# Side-chain replacements in a minibinder for a Xanthocytophaga SRPBCC protein

The target is an SRPBCC domain-containing protein from Xanthocytophaga, and the sequence used may be one domain of it.

Target sequence: MTQATTVQKSILINAPTAKVWHAITDPAMIKQLFFGTTVESEWKVGGPIVYHGEWEGNSYIDKGTILQLEPEKRFQHTYWSSVSGTTDAPENYATITYEITQEGNQSRLAITQDNVISEKTGDGWQQLLENMKKILETNS

Starting minibinder: DDAYEEAVLTALLLEYGFSQPGMLFLAIQLYKKAKTEDEFAAALRKYNMDAEEGRKVWREVKAR

Predicted starting complex, target first:
Amino acid sequence: MTQATTVQKSILINAPTAKVWHAITDPAMIKQLFFGTTVESEWKVGGPIVYHGEWEGNSYIDKGTILQLEPEKRFQHTYWSSVSGTTDAPENYATITYEITQEGNQSRLAITQDNVISEKTGDGWQQLLENMKKILETNS
Amino acid sequence: DDAYEEAVLTALLLEYGFSQPGMLFLAIQLYKKAKTEDEFAAALRKYNMDAEEGRKVWREVKAR
Repeated sequence: MTQATTVQKSILINAPTAKVWHAITDPAMIKQLFFGTTVESEWKVGGPIVYHGEWEGNSYIDKGTILQLEPEKRFQHTYWSSVSGTTDAPENYATITYEITQEGNQSRLAITQDNVISEKTGDGWQQLLENMKKILETNS
Repeated sequence: DDAYEEAVLTALLLEYGFSQPGMLFLAIQLYKKAKTEDEFAAALRKYNMDAEEGRKVWREVKAR
């Protein structure tokens, strides 16, 4: 019984589209940006993608299916968290979409998440995007 | 009871937007480790999460 709302946030990053793509698909970058999460996937449309992790002896699994995977342009997958308090059933999955577009010498990264409980999910994305921008612009 | 508090905590974290991959899990762990609202807020800030929304969650969980 999900809702209901869709959130979208974007940010302009002074980096090439390839670096932004790397940040959302590379296991080391994902671990840094997504709170210590380890990604496991064969990176194929229709195949699984699993984010899992451990923190001080506790563990979790977040998972989904890859729906779109267009290098440097679009990465879309479904998403359900084992700690969400909901059952692992299709109606409890959200869809997360990353879109990268070139704007001059910069890249715009937009993140859309459907089926969110709260519009405040957008604030969390904004902070994640700002952190990603800082990392990519500092480490270039 | 700890199970009830954790269920309330989880629901409030989701309501306040802590729902990015990995974020919900980590926010739960940080809450459980913190002894004060200030400690929770500082921990969230360290991991680039919204400390002020975290304070609201803390206060609502403790007020139940």

Nothing here was measured in a lab: every structure and every effect on binding is a computational prediction.

Round 1. L30F leaves predicted binding unchanged. Leu30, in the binder's second helix, rests against the target's Trp55, and phenylalanine does the same. Nearby in the interface, binder Ser19 trades its hydrogen bond to target Thr121 for bonds to the backbone of Lys120 and Gly124, while the binder's first helix loses its contacts with Ser118 and Lys120. Trp55 seems content with either hydrophobic partner. The starting design remains the baseline.

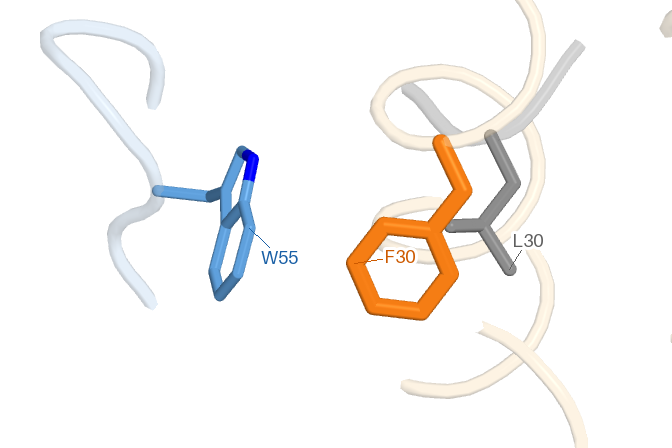
L30F beside target Trp55, with the old side chain in gray, the new one in orange and the target in blue. Each close-up shows one of several predicted models, with close polar atoms joined by dashes; the description keeps to bonds found in a majority of the models.

Round 2. With E15A/M49L, the design performs about as well as the baseline in silico. Glu15, in the first helix, hydrogen bonds to target Ser118 through its backbone, so alanine can keep the bond. Leucine takes over from the loop residue Met49 against target Phe35, although neighboring Asp50 loses its backbone bond to target Gln127. Both replacements preserve the job of the original residue, which probably explains the tie. Neither is kept.

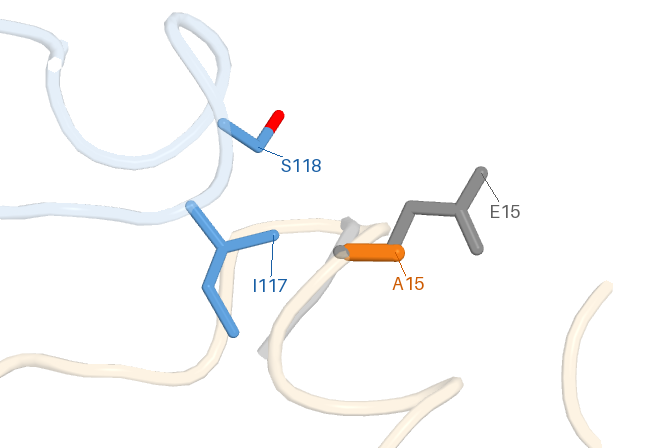
E15A with target Ile117 and Ser118.

Round 3. F25M/Y47L is predicted to bind worse. In the baseline, Phe25 projects from the second helix and lies against target Glu54, Trp55, Asn58, Ser59, Tyr60 and Val83. Tyr47, in the third helix, only grazes target Phe35 and Trp55. The variant cannot be placed on the target reliably, so its contacts are unknown. Losing the broad, flat ring of Phe25 is the likelier cause, but the pair cannot be separated, and both are dropped.

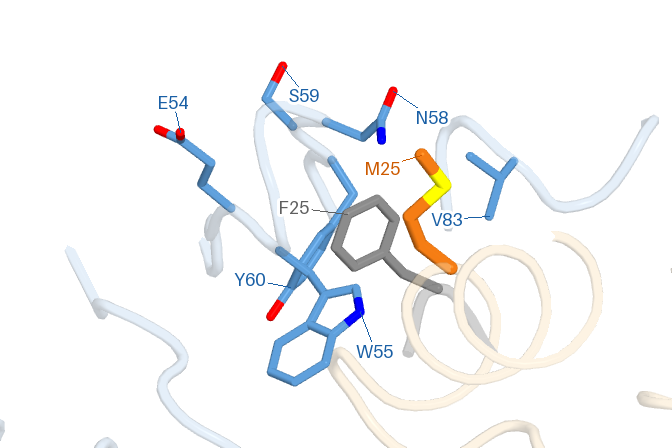
F25M with target Glu54, Trp55, Asn58, Ser59, Tyr60 and Val83.

Round 4. Predicted binding is essentially the same after I28L. Ile28, in the second helix, touches target Val83, whereas leucine finds no consistent partner. Binder Gly17 and Ser19 pick up hydrogen bonds to the target's backbone, and the first helix lets go of target Ser118 and Lys120. Either the Val83 contact is worth little or these shifts make up for it. The baseline keeps isoleucine.

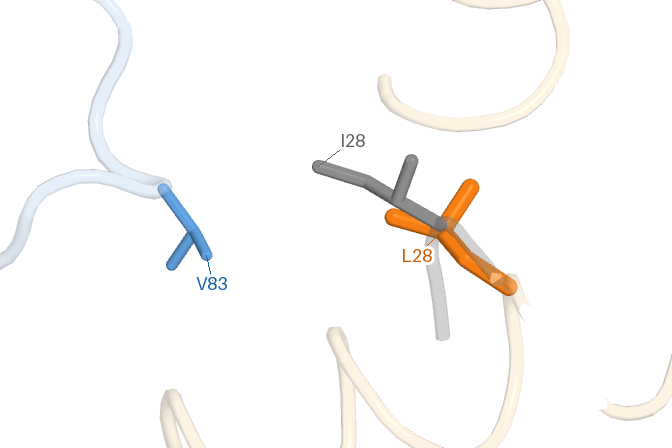
I28L beside target Val83.

Round 5. M23V/N48E is predicted neither to stabilize nor to destabilize the complex. At the start of the second helix, valine covers target Phe35 as Met23 did. The loop residue Asn48 makes only glancing contact with target Gln127 and Asn131, while glutamate leans on Asn131 and forms a salt bridge with target Lys134. Binder Tyr47 also settles onto Phe35. The added contacts bring no net gain, perhaps because a salt bridge at the edge of an interface competes with water. The pair is set aside.

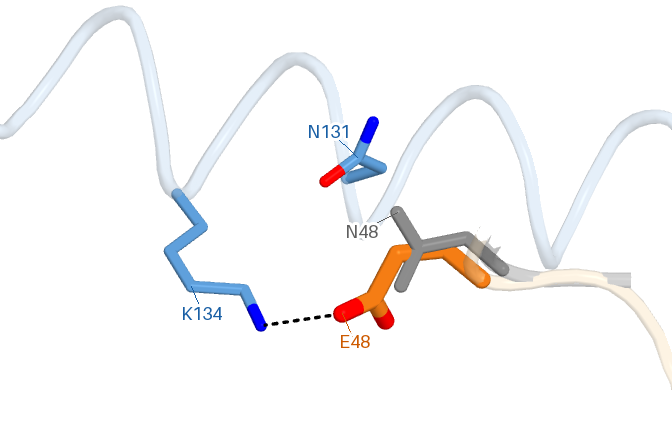
N48E with target Asn131 and Lys134.

Round 6. S19L underperforms in silico. Ser19 sits in the loop between the binder's first two helices and hydrogen bonds to target Thr121. With leucine there, no dependable model of the complex emerges. Leucine is bulkier and its side chain cannot hydrogen bond, so this spot plausibly wants a compact polar residue. Serine stays.

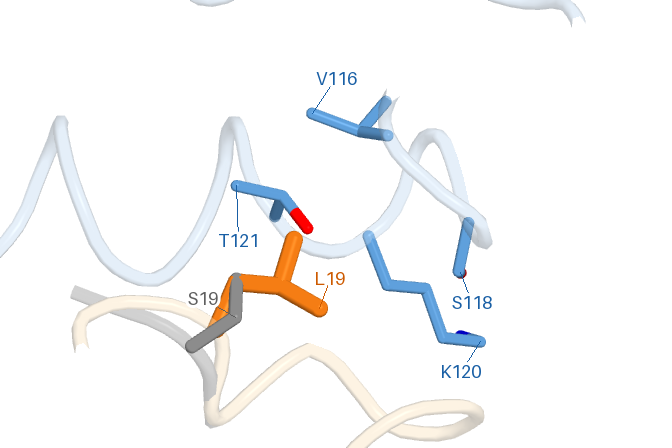
S19L, laid onto the earlier design's pose, with target Val116, Ser118, Lys120 and Thr121.

Round 7. L24R/L30E reduces predicted binding. Both leucines belong to the second helix, where Leu24 contacts target Val83 and Leu30 contacts target Trp55. The variant's position on the target is too uncertain to read contacts from. Putting charges against nonpolar surfaces is usually costly, since they must shed water and get little in return. That would fit the tolerance of phenylalanine at position 30 in round 1, though either replacement could be responsible here. Both are discarded.

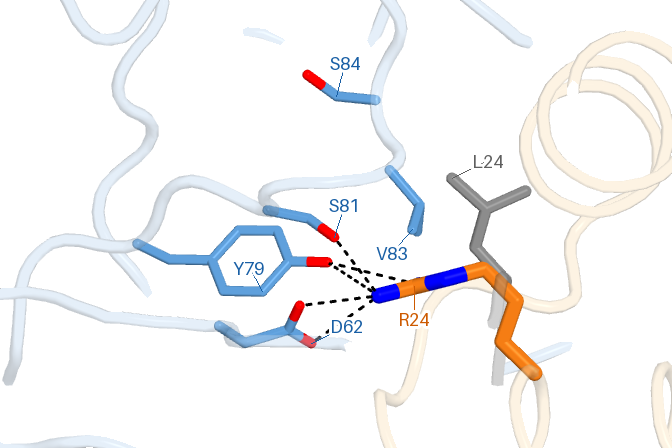
L24R with target Asp62, Tyr79, Ser81, Val83 and Ser84.

Round 8. For Q20Y/M23T, predicted binding is level with the baseline. Gln20, in the binder's first loop, lies against target Gly124, Trp125 and Leu128, and hydrogen bonds to Trp125 and the backbone of Thr121. Tyrosine gives up those bonds, keeps the packing and extends it to target Phe35, which Thr23 also touches in place of Met23. Extra nonpolar contact may be paying for the lost hydrogen bonds, amid some smaller gains and losses elsewhere. The starting design is still the baseline.

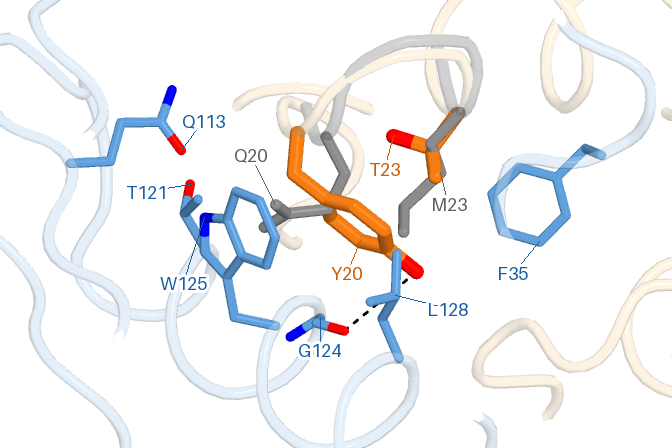
Q20Y/M23T with target Phe35, Gln113, Thr121, Gly124, Trp125 and Leu128.

Round 9. S19N is predicted to bind far better. Where Ser19 hydrogen bonded to target Thr121, asparagine only brushes Tyr79, Gln113, Val116 and Thr121, so its own contacts do not explain the gain. The additions come elsewhere: binder Pro21 reaches target Tyr51, Leu24 reaches target Ser84, and the backbone of Met49 bonds to target Gln127. Asparagine is polar and readily adopts turn conformations, so it may help the loop seat itself in a way that similarly sized leucine does not. S19N is carried forward in the new baseline.

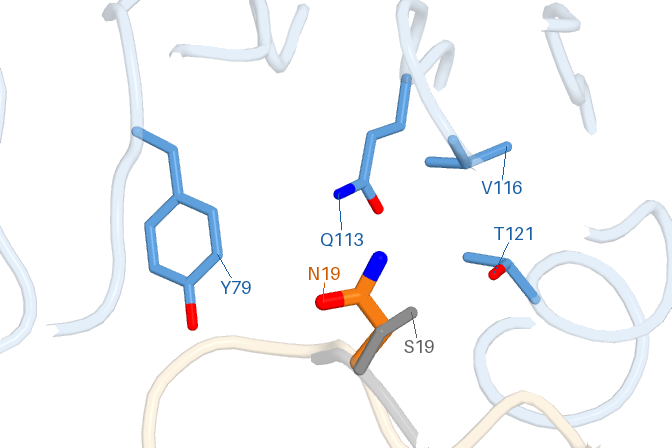
S19N with target Tyr79, Gln113, Val116 and Thr121.

Round 10. Q20L/M49V makes no appreciable difference to predicted binding. Leu20 retains glutamine's packing on target Gly124, Trp125 and Leu128 and its backbone bond to Tyr79. It loses the hydrogen bond to Thr121 but adds contact with Phe35. Val49 stays on Phe35 without methionine's backbone bond to target Gln127, and binder Leu14 slips off target Ser84. As in round 8, packing at position 20 seems able to stand in for hydrogen bonding. The baseline does not change.

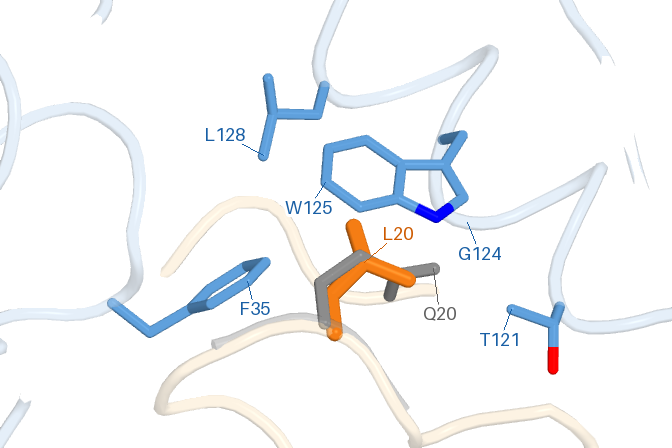
Q20L with target Phe35, Thr121, Gly124, Trp125 and Leu128.

Round 11. F25L/E53D is predicted to destabilize the complex severely. In the baseline, Phe25 fills the site around target Trp55 and Tyr60, and Glu53, in the fourth helix, forms a salt bridge with target Lys120. No trustworthy arrangement is found for the variant. Leucine offers less surface than phenylalanine, and the shorter aspartate may not reach the lysine. Together with round 3, this suggests that the ring at position 25 matters, although each test included a second replacement. Neither change is adopted.

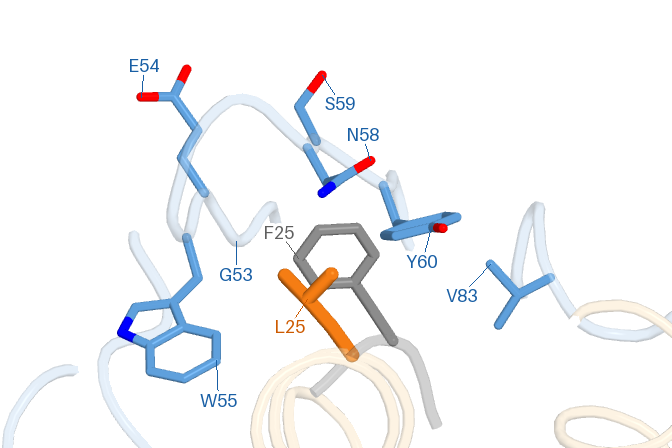
F25L with target Gly53, Glu54, Trp55, Asn58, Ser59, Tyr60 and Val83.

Round 12. Predicted binding falls sharply with N48Y. In the current baseline, Asn48 touches target Asn131 and hydrogen bonds through its backbone to target Gln127. Tyrosine keeps only the Asn131 contact. The binder's first loop loosens too, as Gln20 loses its bond to target Thr121 and Pro21 leaves target Ile96 and Trp125. A large ring at position 48 may shift how the whole binder sits. Asparagine is retained.

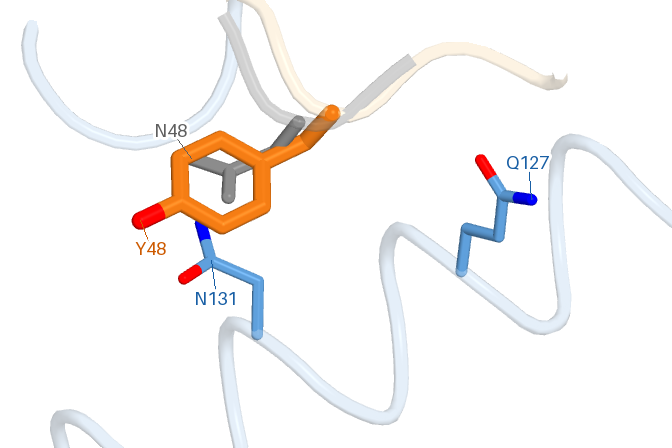
N48Y with target Gln127 and Asn131.

Round 13. N48H is predicted to bind worse than the baseline, though less drastically than the tyrosine variant. Histidine also keeps asparagine's contact with target Asn131 and loses the backbone bond to Gln127, and this time neighboring Met49 loses its bond to Gln127 as well. Both rings seem to disturb this loop's fit against the target helix. The flexible glutamate of round 5 was tolerated, but on a design in which position 48 had no such bond to lose. The replacement is dropped.

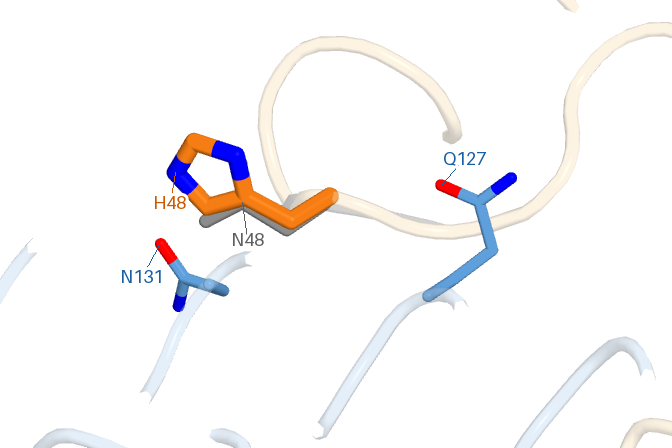
N48H with target Gln127 and Asn131.

Round 14. Q20E lowers predicted binding. Glutamate has nearly the shape of glutamine, and it keeps the packing on target Gly124, Trp125 and Leu128 and the backbone bond to Tyr79. The hydrogen bond to the backbone of Thr121 gives way to one with the backbone of Trp125. With contacts so similar, the likely cost is a negative charge in a largely nonpolar site, which accepted uncharged tyrosine and leucine in earlier pairs. Gln20 stays.

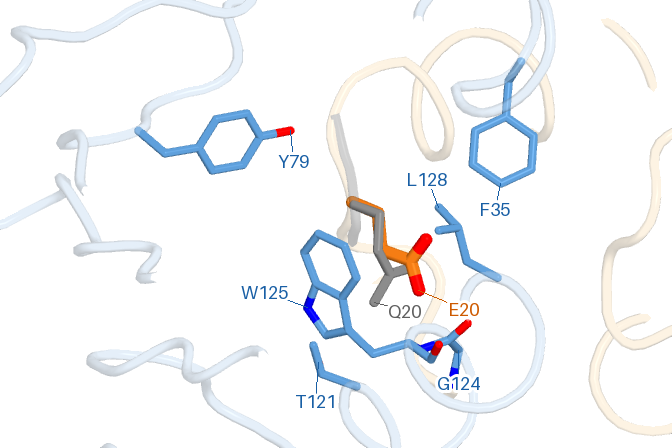
Q20E with target Phe35, Tyr79, Thr121, Gly124, Trp125 and Leu128.

Round 15. M23Q/D50N outperforms the baseline in silico. Gln23 rests on target Phe35 as methionine did. The loop residue Asp50 is by now scarcely in touch with target Gln127, whereas Asn50 forms a backbone hydrogen bond to it. Binder Gln20 also adjusts, gaining contact with Phe35 and moving its hydrogen bond from the backbone of Thr121 to that of Gly124. Removing a charge at position 50 may help that loop settle, and Gln23 may help position Gln20, but neither was tested alone. Both join S19N in the baseline.

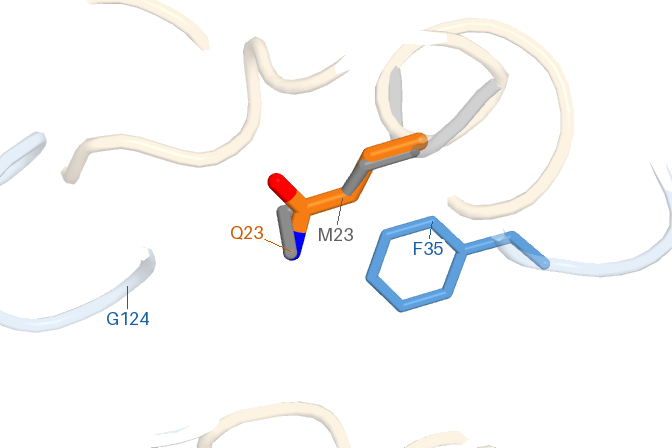
M23Q with target Phe35 and Gly124.

Round 16. Q20F/Q23Y is predicted to bind far worse. Phe20 packs against target Gly124, Trp125 and Leu128, but lacks glutamine's contact with Phe35 and its hydrogen bonds to Tyr79 and Gly124. Tyr23 takes the place of Gln23 on Phe35. Binder Asn19 loses the bond it makes to target Thr121 in this baseline, and Thr10 and Leu14 leave target Ser84, while Lys33 gains packing on target Trp55 and Glu56. A ring at position 20 was tolerated beside the small Thr23 in round 8, so the trouble may be Tyr23 or the crowding of two rings. The pair is not kept.

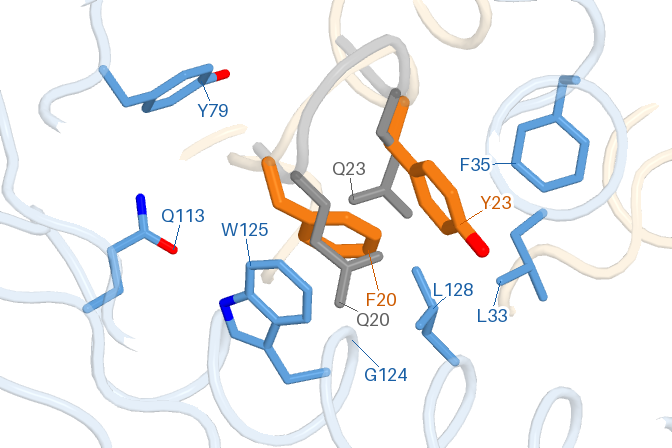
Q20F/Q23Y with target Leu33, Phe35, Tyr79, Gln113, Gly124, Trp125 and Leu128.

The best design overall is the one from round 15, carrying S19N/M23Q/D50N. It is predicted to bind far better than the starting design, and its interface is modelled with confidence.

Final minibinder: DDAYEEAVLTALLLEYGFNQPGQLFLAIQLYKKAKTEDEFAAALRKYNMNAEEGRKVWREVKAR

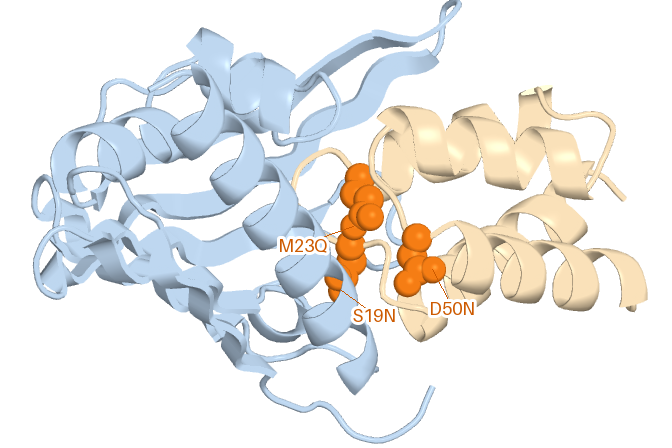
The final complex, with the target in pale blue, the binder in pale orange and the side chains that differ from the start as orange spheres.

So what does this target want from a binder? The predictions favor a well-seated first loop, with asparagine at binder position 19 beside target Thr121. Position 20 suits an uncharged side chain against target Trp125 and Leu128, and glutamine supplies both packing and hydrogen bonding there. Pro21, which was never varied, nestles among target Phe34, Tyr51, Tyr79, Ile96 and Trp125.

Along the binder's second helix, the predictions favor keeping phenylalanine at position 25 and hydrophobic residues at 24 and 30, facing target Val83 and Trp55, though the evidence comes mostly from paired replacements. Position 23 accepts several nonaromatic side chains against target Phe35, with glutamine in the best design. The loop at binder positions 48 to 50 holds target Gln127 through its backbone, and does best with asparagines at 48 and 50 around a hydrophobic residue at 49.

The predictions argue against leucine at binder position 19, a negative charge at 20 and rings at 48. They also caution against smaller side chains at 25, charges at 24 and 30 together, and a pair of aromatics at 20 and 23.